Minibinder design against ribose 5-phosphate isomerase B

The target was ribose 5-phosphate isomerase B from Eubacteriales.

Target sequence: MGKEKIIIGCDTSGFPLKEAVLKALKEDGYEVKDVGCYSTDEGYYLDAVEPLCKAVQSGEYGKGILICGTGQGMNISANKFRGIRSTICYNLFTAKMSRADSDANVLCMGAWCVKEDEGADIAKVWLSSDYYDPNNQYGINRMKEFEDAMKQ

Starting binder: GLDEVMDGLVDLAKAQWRKSGTLEPSTEEIKEVLKKTDLSEEERKELEEKIDEADKDGSGSLEIDEAMLVVHKYQ

Predicted complex (target, then binder):
């Protein structure tokens, strides 16, 4: 059954939601590494983004989850890493489509935008969803070309 | 199974968007998705009841994310 290993991170705004997601995923049997932050008082979002994205980029972890206030800064910065396809999800439909159409490997959520139980459900659906529509492969390949054209 | 239902709901959402520019299929269209999957008759009937219960205002339709939530919670 080996579930892929998951890595999760947040800033101070995302900390309560990150804790709820972490708990729910561990209860579901996922192995989850938490790269912080670890309180509502201290934690800059890029401190989580860099180690998380490098771990996903290297293949050490299959997928990552990043949580801040709106998900926007996490998503923008994560997509600066080669091979990362990060998306913001705010309901089950966007979670399913993130995987099914876009083959995303990083999920971003905004703690100001989704409730803790909603975020747990989003993460579960996202992690259980497969890349579904091969008609989107052209777009994914074009994104890789964009990355290749922008120096490493 | 239920993953097949979720995939069918994606297909329904794309079709609904092309047809009407909305993501609010009818409960009957949702039930047609259930019929096309490998669910048992018992599972299908239970899910159809949950879909009807989720339509609290009786409009005959649900937003696609609401339908997905019903399926997700059925597990």
């Amino acid at each position: 059954m080996g579930k892929e290993k998951i890595i999760i991170g947040c800033d101070t705004s995302g900390f309560p939601l990150k804790e709820a997601v972490l708990k729910a995923l561990k209860e579901d049997g996922y192995e989850v590494k938490d790269v912080g932050c670890y309180s509502t008082d201290e934690g800059y979002y890029l401190d989580a983004v860099e180690p998380l994205c490098k771990a996903v980029q290297s293949g050490e972890y299959g997928k990552g989850i990043l949580i801040c206030g709106t998900g926007q800064g996490m998503n923008i910065s994560a997509n600066k890493f080669r091979g990362i396809r990060s998306t913001i999800c705010y309901n089950l439909f966007t979670a399913k489509m993130s995987r099914a159409d876009s083959d995303a490997n990083v999920l971003c959520m905004g703690a100001w935008c989704v409730k803790e139980d909603e975020g747990a459900d989003i993460a579960k659906v996202w992690l259980s969803s497969d890349y579904y529509d091969p008609n989107n492969q052209y777009g994914i390949n074009r994104m890789k070309e964009f990355e290749d054209a922008m120096k490493q | 199974g239920l993953d097949e239902v979720m995939d069918g709901l994606v297909d329904l959402a794309k079709a609904q968007w092309r047809k009407s520019g909305t993501l609010e299929p009818s409960t009957e269209e949702i039930k047609e998705v259930l019929k096309k999957t490998d669910l048992s008759e018992e599972e299908r009937k239970e899910l159809e009841e949950k879909i009807d219960e989720a339509d609290k205002d009786g409009s005959g339709s649900l937003e696609i994310d609401e339908a997905m939530l019903v399926v997700h919670k059925y597990q």

All structures and binding outcomes here are computed predictions, with no experiment behind them.

D7N+H72L, against the starting design, gave the variant a large predicted advantage. Binder H72, on helix 4, had touched the target's L92, D121, K124 and V125, hydrogen bonding to D121. Leucine gave up that bond and K124, but plausibly suited the nonpolar L92 and V125 better. On helix 1, N7 replaced a salt bridge to target K96 with a hydrogen bond, and binder D3 took up a salt bridge there. Neither mutation could be credited alone, and the variant became the parent.

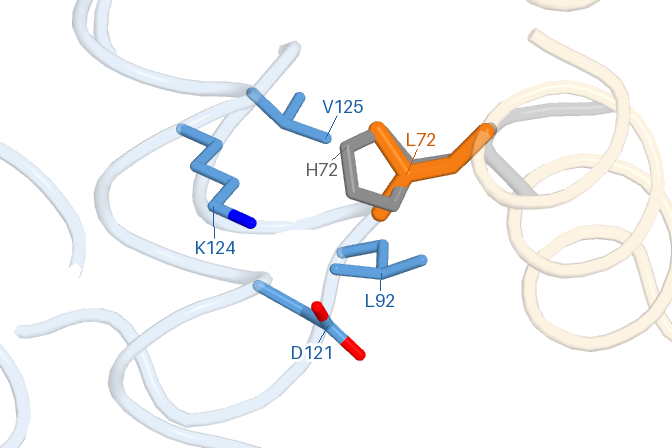
H72L beside target L92, D121, K124 and V125, with the old side chain gray, the new one orange and target residues blue. Each close-up shows one of several predicted models, with close polar atoms joined by dashes; the discussion ignores those that don't recur across predictions.

After D3Q+E42K, the binder was predicted to lose affinity relative to the parent. D3 had paired with target K96, touched S129 and hydrogen bonded to the D130 backbone, whereas glutamine only grazed this patch. Binder position 42 made no lasting contact, so the loss of D3's interactions was the likelier cause.

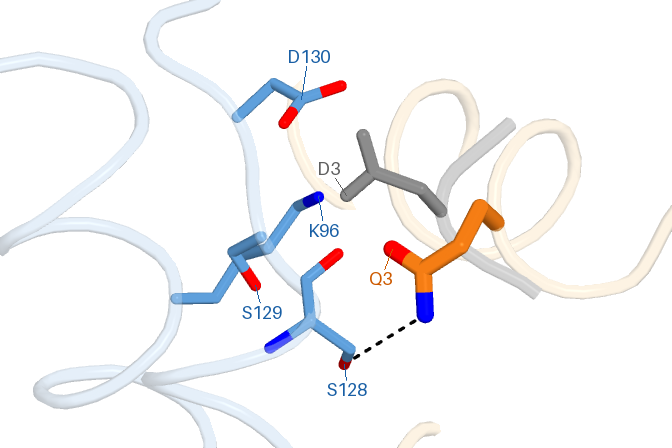
D3Q with target K96, S128, S129 and D130.

If tested, L23M+L34F was expected to come out ahead of the parent. Binder loop residue 23 lay against target F93 before and after, and position 34, on helix 2, stayed off the interface. Flexible methionine may have fitted the ring better, but the contacts did not explain the gain. Both mutations were carried forward.

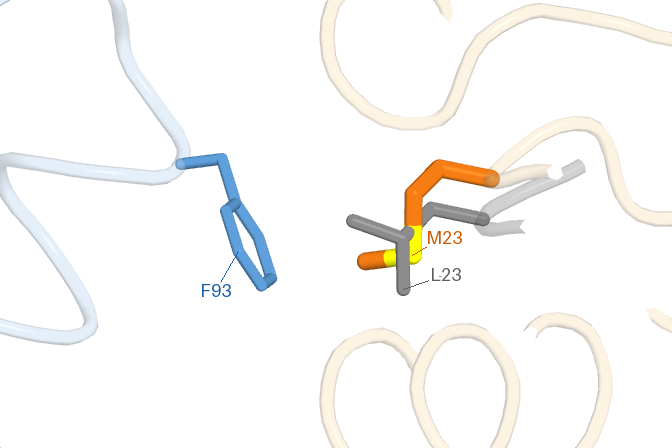
L23M with target F93.

Predicted binding after M68E+L72I was greatly reduced, and the complex could not be modelled reliably. Binder M68 had rested on the target's L92, F93 and K96, so glutamate probably put a charge against a largely nonpolar surface. Isoleucine, which branches nearer the backbone than leucine, may also have fitted poorly by target V125.

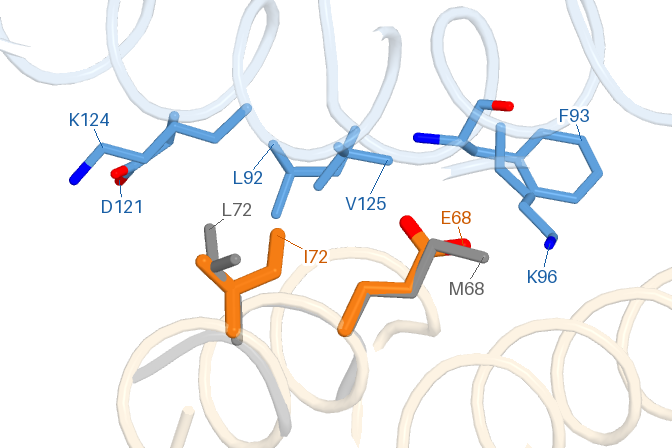
M68E and L72I with target L92, F93, K96, D121, K124 and V125.

D3Y+I64A, against the parent, left the parent with a large predicted advantage. No dependable binding mode emerged. Tyrosine could not form D3's salt bridge to target K96, and alanine shortened a helix 4 side chain that had covered target F93. Either could have been responsible.

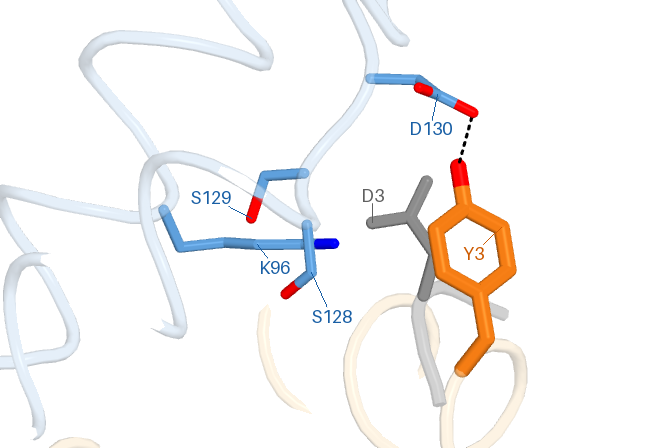
D3Y with target K96, S128, S129 and D130.

After V10E+L72F, the model forecast a steep loss of affinity and could not place the binder confidently. Binder V10 had nestled against target K96 and M97, where a carboxylate might be costly to shield from water. Phenylalanine may have been too bulky for leucine's place against target D121 and V125.

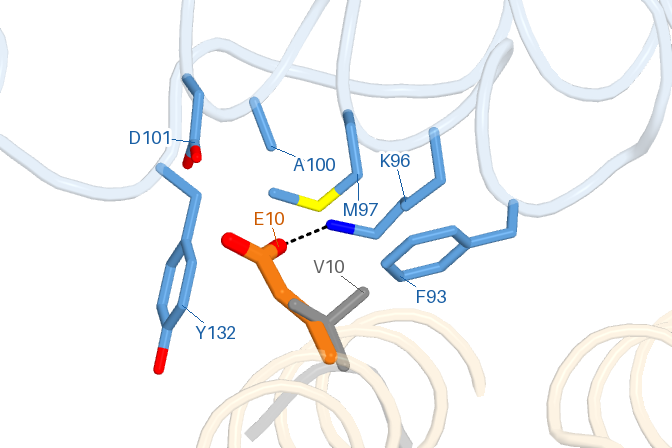
V10E with target F93, K96, M97, A100, D101 and Y132.

D65E+L69N was expected to test level with the parent. Like D65, binder E65 touched target N91 and L92 and hydrogen bonded to the backbone of L92 and F93. N69 only brushed target L92, suggesting that leucine's contact there was dispensable. The parent was kept.

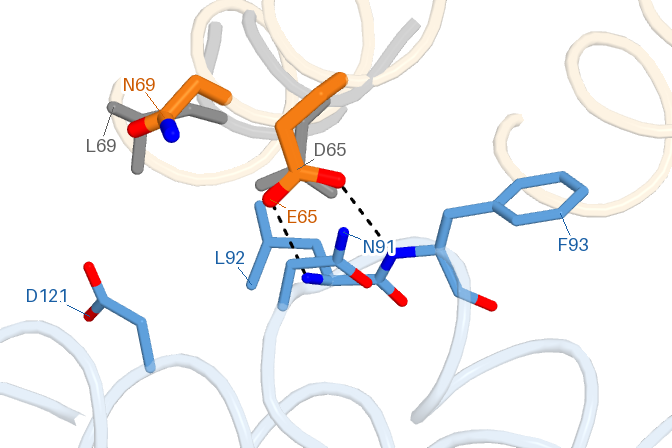
D65E and L69N with target N91, L92, F93 and D121.

Binding after D3Y+L72K fell sharply in the prediction, with no trustworthy pose. The binder again lacked D3's charge for target K96. Lysine at 72 might have paired with target D121, but also brought a charge beside nonpolar V125.

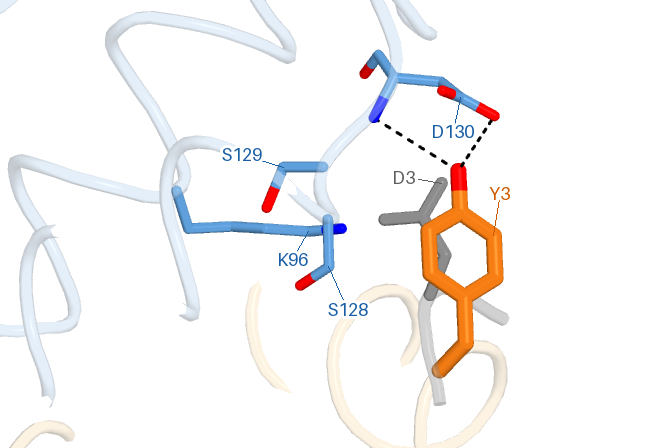
D3Y alongside target K96, S128, S129 and D130.

For D65R+L69I against the parent, the prediction strongly favored the parent. The variant's placement was uncertain. Backbone NH groups at the start of a helix, as at target L92 and F93, welcome a carboxylate, and arginine cannot accept their hydrogen bonds. That seemed a likelier cause than the conservative swap at binder position 69.

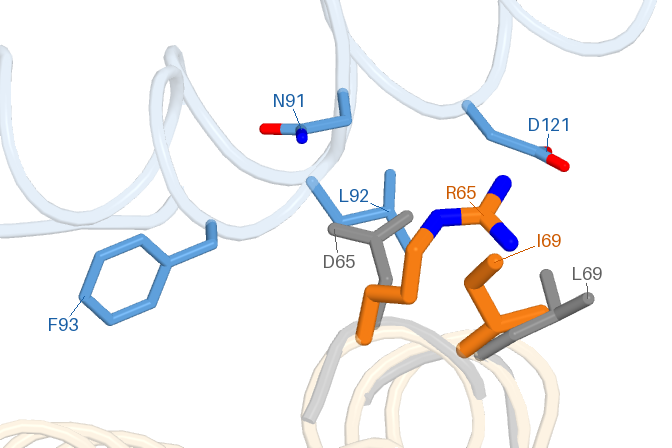
D65R and L69I with target N91, L92, F93 and D121, the variant superposed on the parent's pose.

After K14E+I64V+L69D, the binder showed a large computed loss in affinity. Binder K14 had touched target M97 and formed a salt bridge with D101, whereas E14 faced D101 with the same charge. D69 likewise traded contact with target L92 for proximity to acidic D121. V64 still reached target F93, so charge repulsion was the probable explanation.

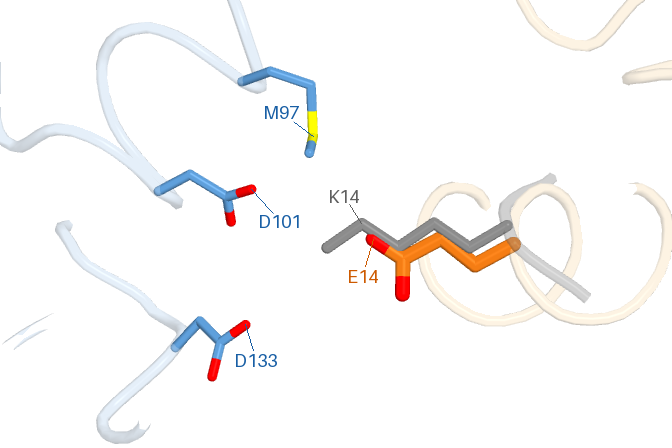
K14E with target M97, D101 and D133.

If tested, N7L+L72Q was expected to finish far behind the parent. L7 touched target K96 and Y132 but could not hydrogen bond to K96, and polar Q72 retained only target V125. Binder D3 and D11 also lost their hydrogen bonds to target D130 and Y132, suggesting that helix 1 had loosened.

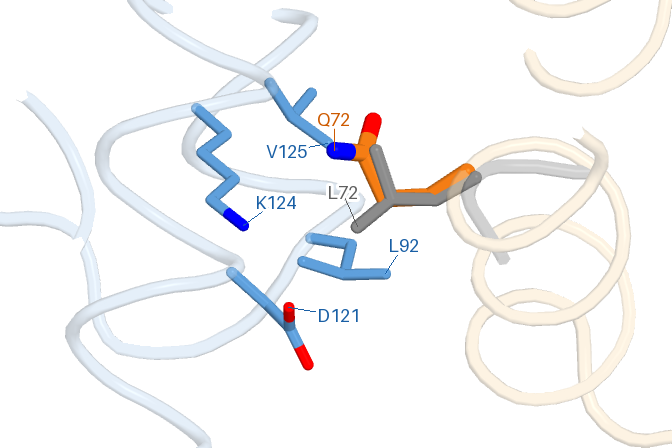
L72Q with target L92, D121, K124 and V125.

Modelled binding after D3S+D65T was much reduced. S3 made no stable contact, and T65 touched target N91 without the backbone bonds to L92 and F93. Binder M6 also slipped off target K96. Both helices had lost an acidic anchor, and the effects could not be separated.

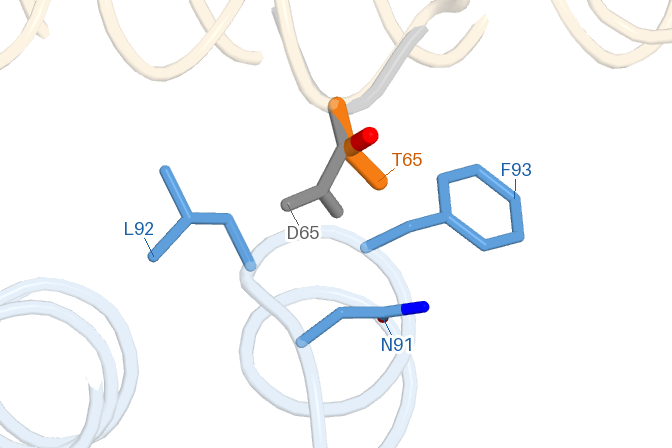
D65T with target N91, L92 and F93.

D11W+D65M, against the parent, gave the parent a wide predicted lead. The model did not settle on a complex. Binder D11 had hydrogen bonded to target Y132, and D65 to the target backbone. The largely nonpolar replacements presumably preserved neither interaction.

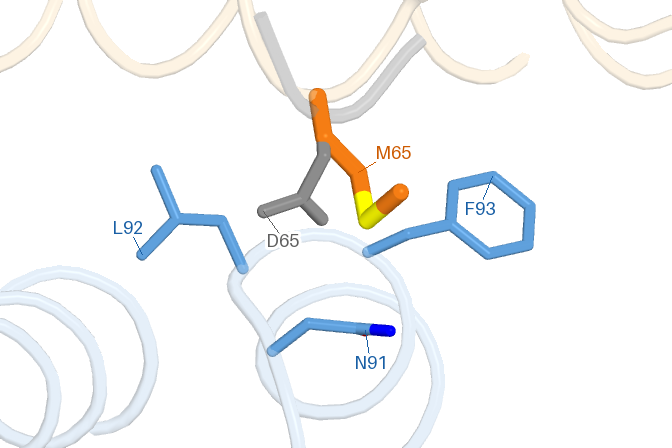
D65M with target N91, L92 and F93.

After N7D+A13Q, affinity was predicted to drop heavily, and no reliable pose was found. Aspartate had bridged to target K96 from position 7 in the starting design, and binder A13 had no steady contact in the parent, so the contacts offered little explanation. Glutamine may have crowded target F93 nearby.

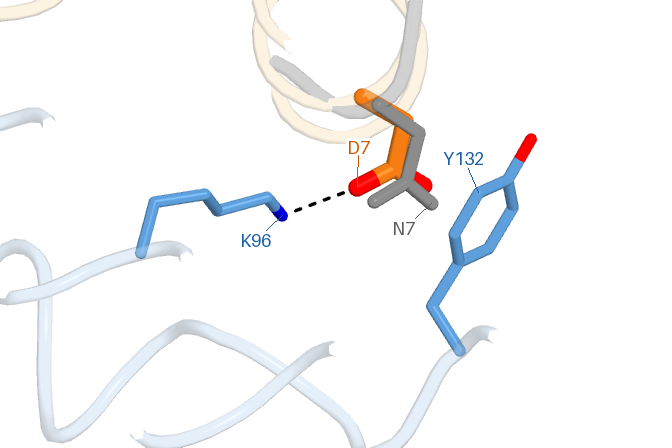
N7D with target K96 and Y132.

A13L+K73R was expected to trail the parent in a test. Binder L13 gained contact with target F93, while R73 preserved lysine's salt bridge to target D121. The contacts did not account for the decline, but touching more of F93 was evidently no guarantee of improvement.

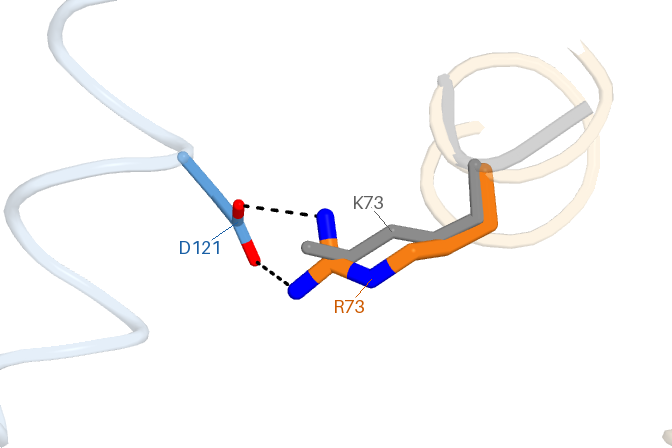
K73R with target D121.

Binding after D3N+D11E was tentatively predicted to be reduced. E11 kept the hydrogen bond to target Y132, but neutral N3 made only a hydrogen bond to target K96, losing the salt bridge and the hold on S129 and D130. Binder M6 left target K96, and binder K14 lost its pairing with D101, consistent with a poorer seat for helix 1.

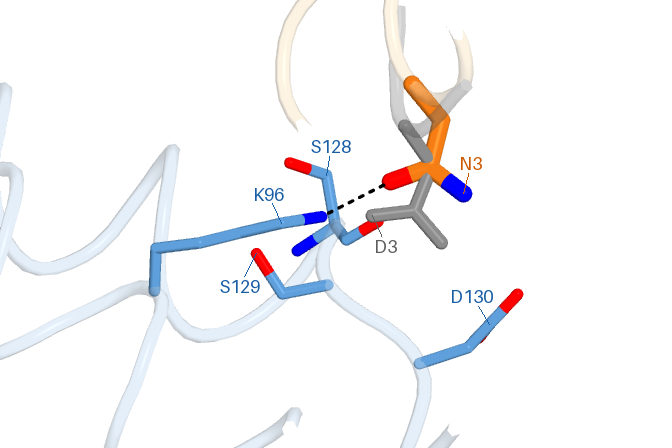
D3N with target K96, S128, S129 and D130.

For D3E+A13V against the parent, the computed advantage went to the parent. E3 kept the salt bridge to target K96 and the D130 backbone bond, though not the S129 contact, and V13 reached target F93. Either the longer acid or the added bulk at binder position 13 may have strained the fit.

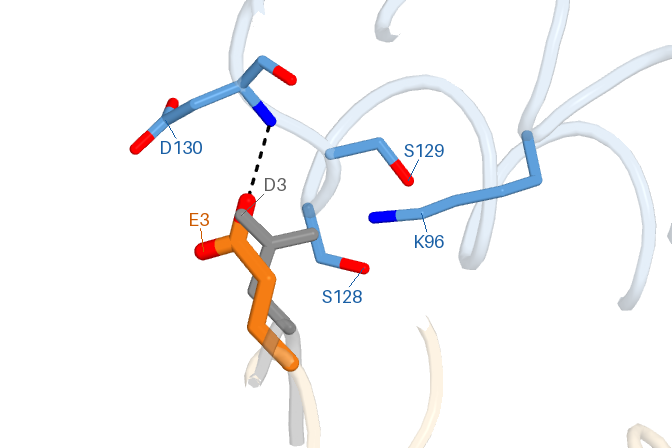
D3E with target K96, S128, S129 and D130.

After V10L+L72A, the binder was predicted to lose much of its affinity. L10 added target F93 to its contacts with K96 and M97, but A72 scarcely reached target L92 and V125, and binder D3 came off target S129. Lost packing at 72, crowding at 10, or both could explain it.

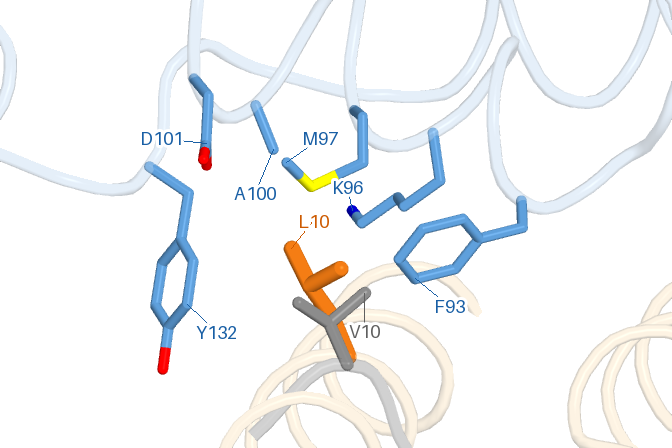
V10L with target F93, K96, M97, A100, D101 and Y132.

If tested, V10A+S20T+M68L was expected to come out ahead of the parent. A10 kept target M97 and L68 kept target L92 and F93, while both released K96. Binder M6 gained target V125, D3 lost target S129, and T20 stayed off the interface. Smaller side chains may have let the helices settle more snugly, though no mutation was isolated. All three were kept.

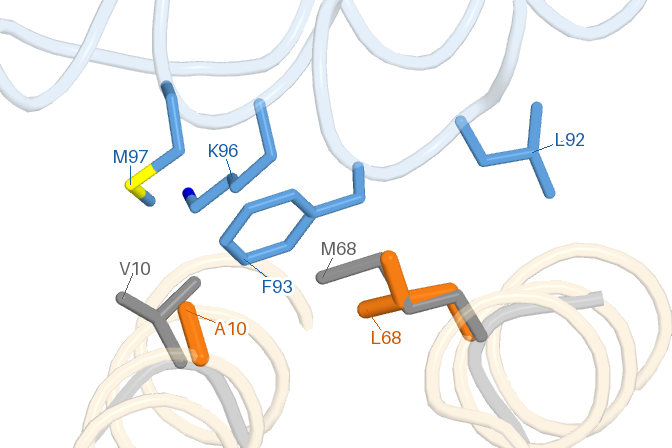
M68L and V10A with target L92, F93, K96 and M97.

That variant was the best overall, carrying D7N+V10A+S20T+L23M+L34F+M68L+H72L. It had a confidently modelled interface and was predicted to bind far better than the starting design.

Final binder: GLDEVMNGLADLAKAQWRKTGTMEPSTEEIKEVFKKTDLSEEERKELEEKIDEADKDGSGSLEIDEALLVVLKYQ

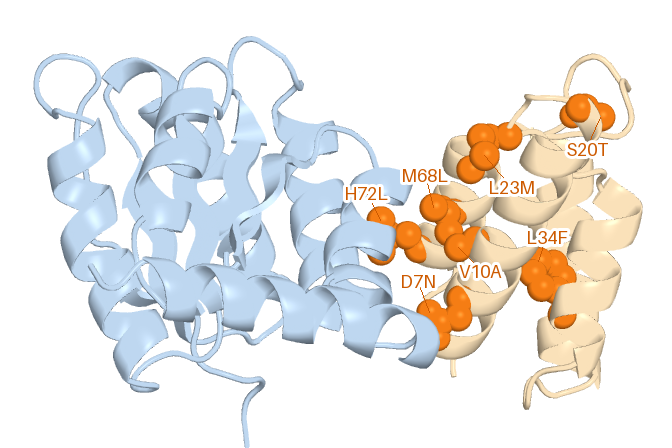
The final complex, with the target pale blue, the binder pale orange and side chains that differ from the start as orange spheres.

For this target, the predictions favored moderately sized nonpolar side chains over its L92, F93, M97 and V125, supplied by binder M6, A10, M23, I64, L68 and L72. Leucine looked especially well suited to 72, since every variant replacing it fared far worse, although each carried another mutation too. Alanine at 10 and 13 was preferred to added bulk.

Around that core, the predictions favored specific polar partners: binder D3 and N7 for target K96, D11 for target Y132, K14 for target D101 and K73 for target D121. Position 65 appeared to need aspartate or glutamate for the backbone of target L92 and F93, whereas 69 tolerated asparagine. They argued against replacing D3, putting charges at binder positions 10, 68 or 72, and facing the target's D101 or D121 with an acid.